The target was a DUF4325 domain-containing protein from Hydrogenothermaceae: MVVIKVKEIFNQDMLGSRENGLILRQKVEEELSRSSIVVIDFEGIDLTTQGFVDEFIGVLIREKGLDFVREHIKIKNASDFVKLIIQLVISYSKKAA

The starting binder was a nanobody: QVQLQESGGGLVQSGGSLRLSCAASRNSVTLNWMGWYRQAPGNQRELVASILGATLTSYVDSVKGRFTISRDIAENTVYLQMNSLNPEDTAVYYCKGAVIRIDSFQSYWGKGTQVTVSS

In silico complex, binder last:
């Protein structure tokens, strides 16, 4: 099990852009080559854009499937608003997959 | 370009109430997210309460049931009603507002207002 602390990567309390989403996704993919479970810790992140979340997890769902993401990727300490955005992206990404 | 002005801080006895206000400058862009943070001496600044749009609110557990965030969109103002205050609520309280764009944020901090709760 590996924990990625999002605040340590970006040092911001609000995260936007697909470029930053790609950075997080690449880190997750790297850690998944070494561990069966990656925990993504959103402590200190108050809000994200939908584009950030889509690039980091929406793309993973569409490429690898929802069951893979549910089994191997865990989200913790997300604010209510970050949770809502993640749920939205998961919802539309599983339809497209 | 957006200026945030907090008011309503002060000294209050434990169990008391305060109402904080944070007004954004007139004719500024509409802030679609606003939040209250606090920073006690020796601690990191922490988000306490936030509101998205007019009605979607979030609170940290330590203030749930005691604090209420609300806003007046027409006046570009956010409020924090703080009830049942205890000395652990003592901090400088900062307002933060943000314009959420498609793939970015622009955010603004107020200068802070001191809240002191005596035992």
């Amino acid at each position: 099990m590996v924990v990625i602390k999002v605040k340590e990567i970006f040092n911001q309390d609000m995260l936007g852009s697909r470029e930053n989403g790609l950075i997080l996704r690449q880190k997750v993919e790297e850690e998944l080559s070494r561990s069966s479970i990656v925990v993504i810790d959103f402590e200190g992140i108050d809000l994200t854009t939908q584009g950030f979340v889509d690039e980091f997890i929406g793309v993973l769902i569409r490429e690898k499937g929802l069951d893979f993401v549910r089994e191997h990727i865990k989200i913790k300490n997300a604010s209510d608003f970050v949770k809502l955005i993640i749920q939205l992206v998961i919802s539309y990404s599983k339809k497209a997959a | 370009q957006v200026q945030l002005q907090e008011s309503g801080g002060g000294l209050v006895q434990s169990g008391g109430s305060l109402r904080l206000s944070c007004a954004a400058s007139r004719n500024s862009v509409t802030l679609n997210w606003m939040g209250w943070y606090r920073q006690a001496p020796g601690n990191q600044r922490e988000l306490v309460a936030s509101i998205l749009g007019a009605t979607l609110t979030s609170y940290v557990d330590s203030v749930k049931g005691r604090f209420t965030i609300s806003r007046d969109i027409a006046e570009n103002t956010v409020y924090l009603q703080m009830n049942s205050l205890n000395p652990e609520d003592t901090a400088v309280y900062y307002c933060k507002g943000a314009v959420i764009r498609i793939d970015s944020f622009q955010s603004y901090w107020g200068k802070g207002t001191q809240v002191t709760v005596s035992s």

Both chains are numbered sequentially, without an antibody numbering scheme. The site comprised target loops around Met14, Leu47 and Ser79 and the adjoining helices. The binder's CDR3 lay along target Met14 to Arg18 and Leu47 to Thr49, CDR2 covered Asp80 and Phe81, and framework Tyr37 and Leu47 met Asp46. All structures and effects on binding here are a model's predictions, not measurements.

The first variant, F105R, replaced a CDR3 ring that packed against target Met14, Leu15, Leu47, Thr48 and Thr49. Much of the predicted affinity was lost, and the complex could no longer be modelled reliably. A flexible, charged side chain probably suited this largely nonpolar patch poorly. The starting design remained the reference.

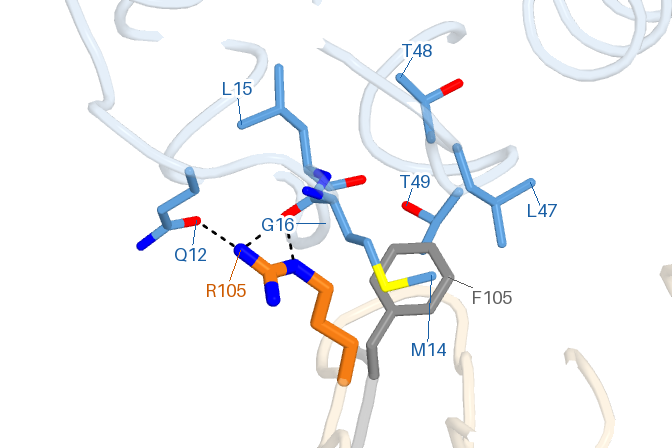
F105R near target Met14, Leu15 and Leu47, with the old side chain gray, the new one orange and target residues blue. These views use one predicted model apiece and draw its polar contacts as dashes; the text follows the consensus of the predictions, so the two can differ.

F105Y added a hydroxyl to the same ring. Binding was expected to increase greatly, and this variant became the reference. Tyr105 hydrogen-bonded to the backbone of target Met14 and packed against Met14, Leu15 and Gly16. Nearby, the binder's Ile102 backbone gained hydrogen bonds to target Thr49 and Gly51, while binder Asp103 moved from the Ser17 backbone onto Arg18 and Ala98 left Met14. The hydroxyl probably anchored the ring and helped reseat the loop.

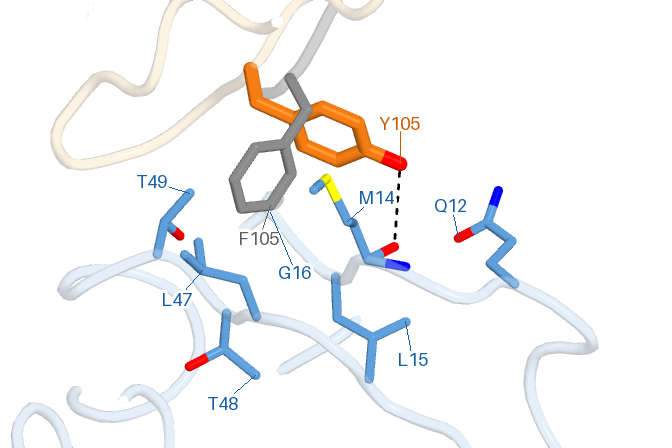
F105Y beside target Met14, Leu15 and Gly16.

K96R changed a CDR3 lysine that formed a salt bridge with target Asp13 and lay against Met14. Predicted affinity increased, and the mutation was kept. Arginine had the same partners, so the contacts did not explain the gain, though its broad guanidinium group may pair better with a carboxylate.

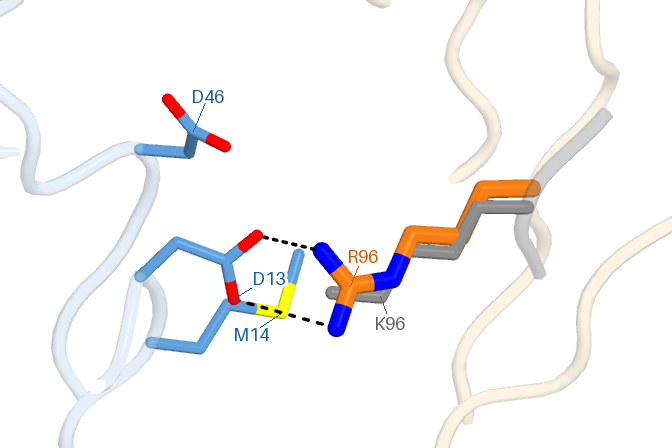
K96R with target Asp13, Met14 and Asp46.

S104D put an acid on a CDR3 position that only grazed target Gly16 and Thr49. The model suggested essentially unchanged binding, and serine stayed. The binder gained backbone hydrogen bonds to target Gln50 and Ser17 and packing on Thr49, but its Asp103 lost a salt bridge to Arg18. These shifts may have cancelled out.

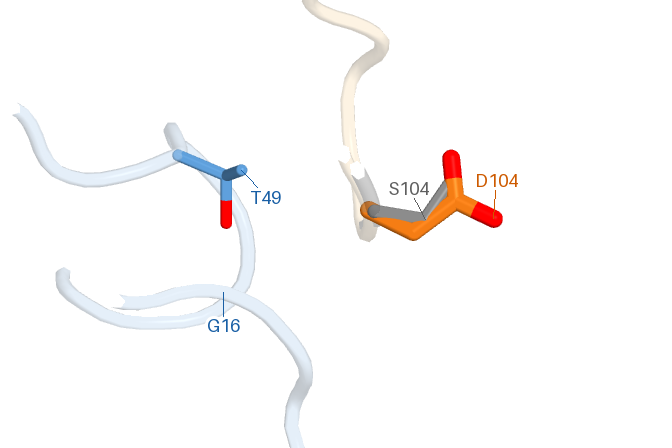
S104D near target Gly16 and Thr49.

R101P altered a CDR3 residue in marginal contact with target Thr49. Predicted affinity fell sharply, no dependable complex emerged, and the variant was dropped. Proline restricts the backbone and lacks an amide hydrogen, so it may have distorted the loop just before binder Ile102, whose backbone bonded to the target.

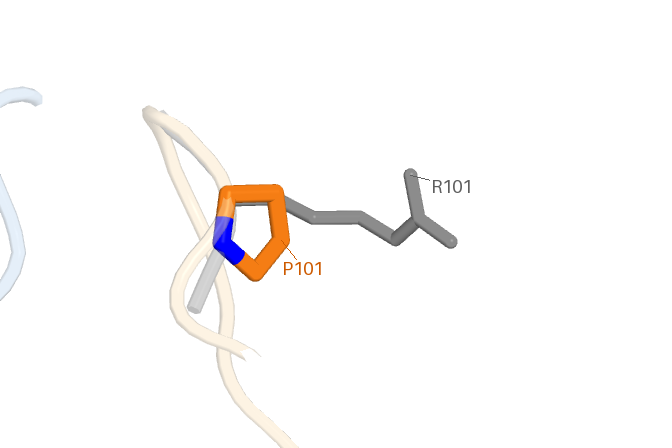
R101P, with no target residue close enough to be drawn.

In CDR2, S58Q lengthened a serine that hydrogen-bonded to target Asp80 and packed against Asp80 and Phe81. Binding was expected to stay level, and the reference stood. Glutamine bonded to the backbone of both residues but stopped packing on Phe81, apparently an even trade.

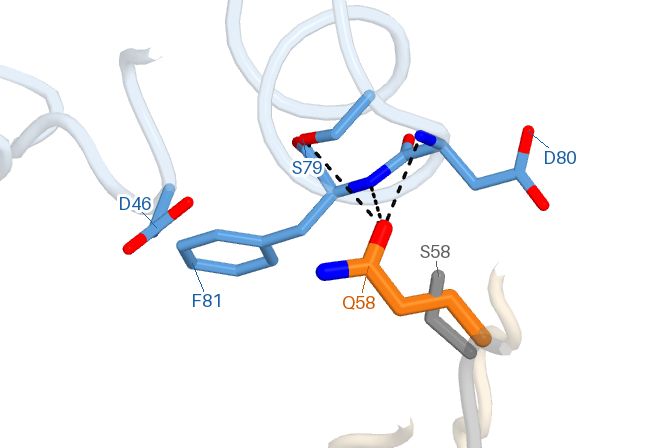
S58Q with target Ser79, Asp80 and Phe81.

I51V trimmed a CDR2 side chain that scarcely reached target Phe81. Predicted affinity was maintained, and isoleucine was retained. Valine was just as peripheral, so the missing methyl group probably contributed little to the interface.

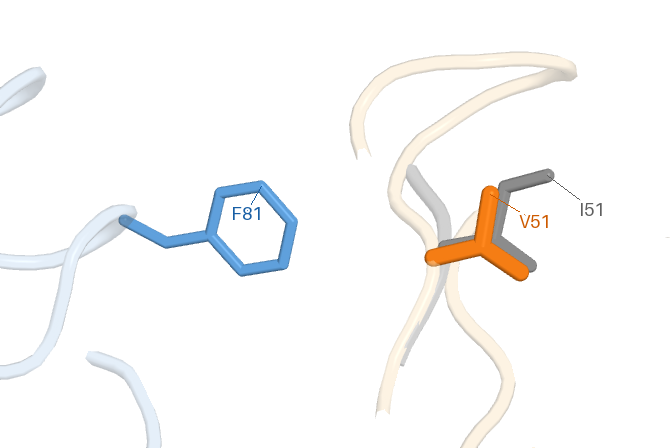
I51V near target Phe81.

S50R placed a long, charged side chain at another CDR2 position on the fringe of target Phe81. The prediction was for poorer binding, and it was set aside. Arginine only brushed target Asp80 and formed no salt bridge. Binder Trp33 and Leu56 lost their packing on Phe81, and Ser58 its packing on Asp80, although Ile100 and Tyr105 gained contacts with target Phe81 and Leu47, respectively. The extra bulk probably disturbed its neighbours.

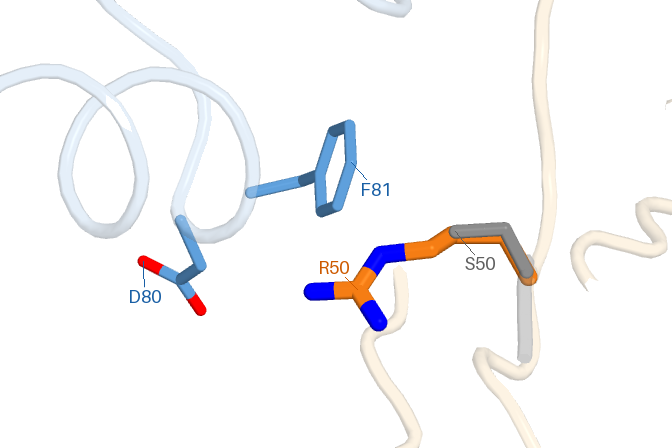
S50R near target Asp80 and Phe81.

W33Y/S58Q combined two mutations. In CDR1, Trp33 had packed against target Met14, Leu47 and Phe81, while Ser58 had contacted Asp80 and Phe81. Predicted affinity was gained, and the double mutant became the reference. Tyr33 kept the tryptophan's partners. Gln58 now hydrogen-bonded to target Ser79 and the backbone of Asp46, Asp80 and Phe81, while packing on the latter two. Since S58Q alone had been neutral, the smaller ring may have let glutamine settle more fully, but W33Y was never tested alone, so the credit could not be divided.

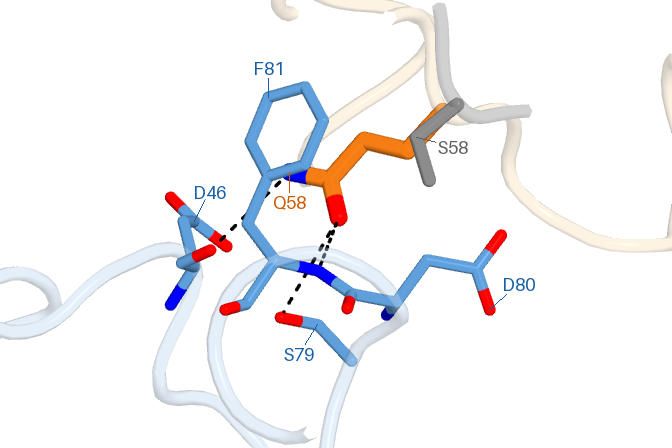
S58Q, from the W33Y/S58Q variant, with target Asp46, Ser79, Asp80 and Phe81.

I100V shortened a CDR3 residue resting on target Leu47. Binding was expected to remain about the same, and the mutation was not adopted. Valine preserved the contact, suggesting that either branched hydrophobic side chain sufficed.

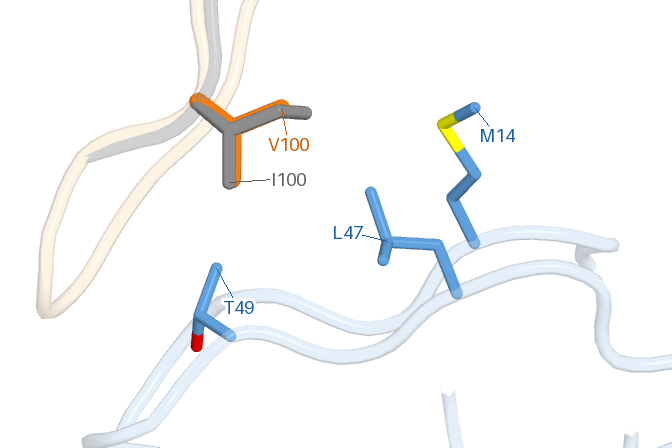
I100V with target Met14, Leu47 and Thr49.

Y105R removed the tyrosine that bonded to the target's Met14 backbone and packed along Met14 to Gly16. Predicted affinity decreased steeply, the binder could not be placed with confidence, and tyrosine stayed. Arginine can donate hydrogen bonds too, so this result and F105R together implied that the position needed the aromatic ring, tolerated charge poorly, or both.

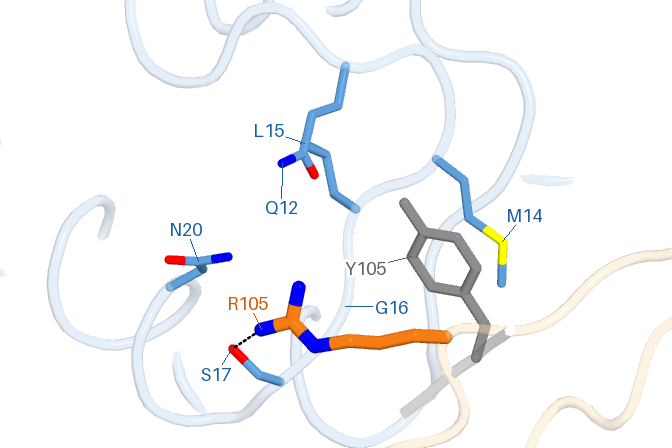
Y105R beside target Met14, Leu15 and Gly16.

Q58N took a methylene out of the glutamine that linked target Asp46 with Ser79, Asp80 and Phe81. The model suggested weaker binding, and glutamine was kept. Asparagine packed only on Phe81 and made no hydrogen bonds to the target, and binder Leu56 lost its Phe81 contact. The amide was probably held too short to reach the same partners.

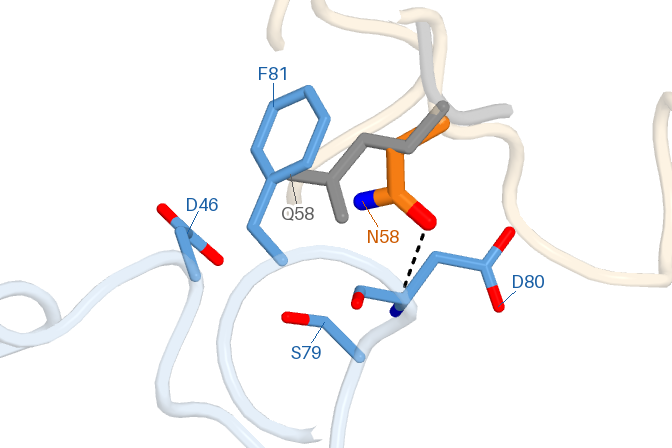
Q58N with target Asp46, Ser79, Asp80 and Phe81.

Q58Y exchanged that same bridging glutamine for an aromatic residue. A large amount of predicted affinity was lost, leaving the reference in place. Tyrosine packed against target Asp80 and Phe81 but formed none of the hydrogen bonds. Its rigid ring presumably could not aim the hydroxyl at the groups the amide had reached.

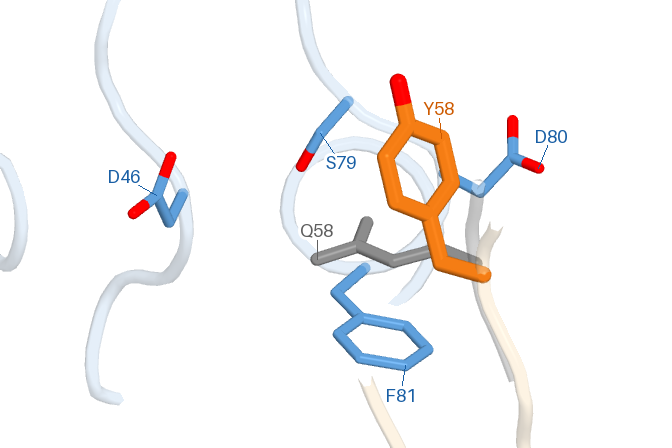
Q58Y with target Asp46, Ser79, Asp80 and Phe81.

I51F/R96W enlarged the isoleucine at the edge of target Phe81 and replaced Arg96, which by now formed salt bridges with both Asp13 and Asp46 and packed on Met14. Binding was expected to decrease drastically, and with no credible binding geometry the variant was discarded. Losing the charge between the target's aspartates was a plausible cause, but phenylalanine could also have crowded CDR2, and neither mutation was isolated.

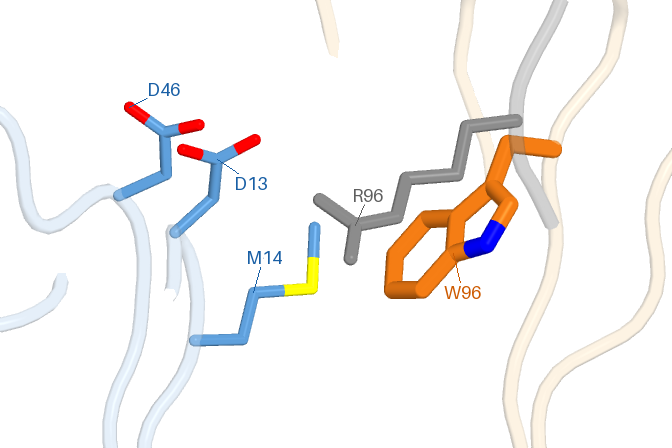
R96W, from the I51F/R96W variant, with target Asp13, Met14 and Asp46.

Q58L/R96K changed both the hydrogen-bonding glutamine and the arginine paired with target Asp13 and Asp46. Predicted affinity dropped far below that of the reference, which was retained. Leucine packed on target Ser79 and Phe81 without hydrogen bonds, and lysine kept Asp13 and Met14 but missed Asp46. Earlier variants at both positions suggested that each mutation cost something, though their shares were unknown.

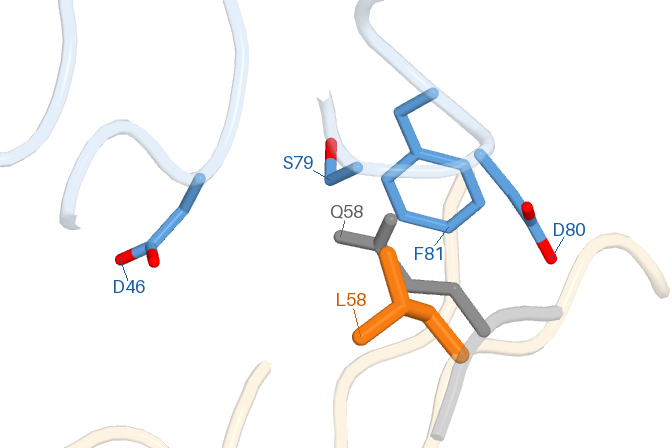
Q58L, from the Q58L/R96K variant, with target Asp46, Ser79, Asp80 and Phe81.

T57I made a CDR2 residue more hydrophobic where it lay just within reach of target Asp80 and Phe81. The prediction showed no real change in binding, and threonine stayed. Isoleucine hardly engaged the target either, so its extra nonpolar surface probably went unused.

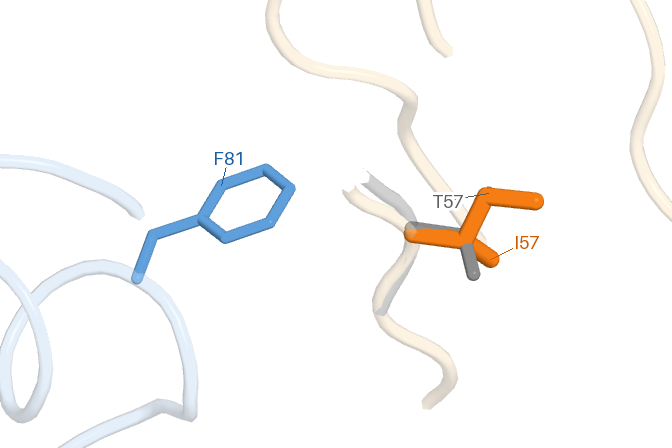
T57I near target Phe81.

The best design carried W33Y/S58Q/K96R/F105Y, had a confidently modelled interface and was predicted to bind far better than the starting nanobody: QVQLQESGGGLVQSGGSLRLSCAASRNSVTLNYMGWYRQAPGNQRELVASILGATLTQYVDSVKGRFTISRDIAENTVYLQMNSLNPEDTAVYYCRGAVIRIDSYQSYWGKGTQVTVSS

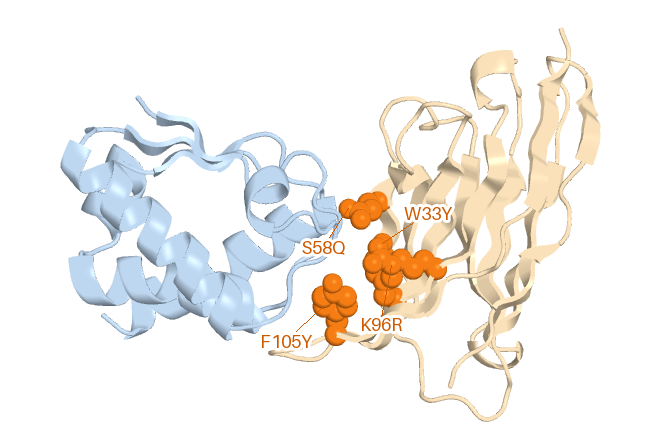
The final complex, with the target pale blue, the binder pale orange and side chains that differ from the start as orange spheres.

For this target, the predictions favored an aromatic residue at binder position 105, best of all tyrosine, which could both pack and bond to the Met14 backbone. They favored arginine at 96, between target Asp13 and Asp46, and glutamine at 58 together with tyrosine at 33, pairing hydrogen bonds around Asp80 with a ring against Met14, Leu47 and Phe81. Isoleucine or valine served at 100. Binder Tyr37 and Leu47 on Asp46, Leu52 and Leu56 on Phe81, the Ile102 backbone on Thr49 and Gly51, and Asp103 on Arg18 completed the interface, though none was varied.

The predictions argued against arginine at 105 or 50, proline at 101, and replacing Gln58 with side chains that gave up its hydrogen bonds. Losing Arg96 also looked costly, although tryptophan there was seen only in a double mutant. Modest changes at the peripheral positions 51, 57 and 104 offered no predicted benefit.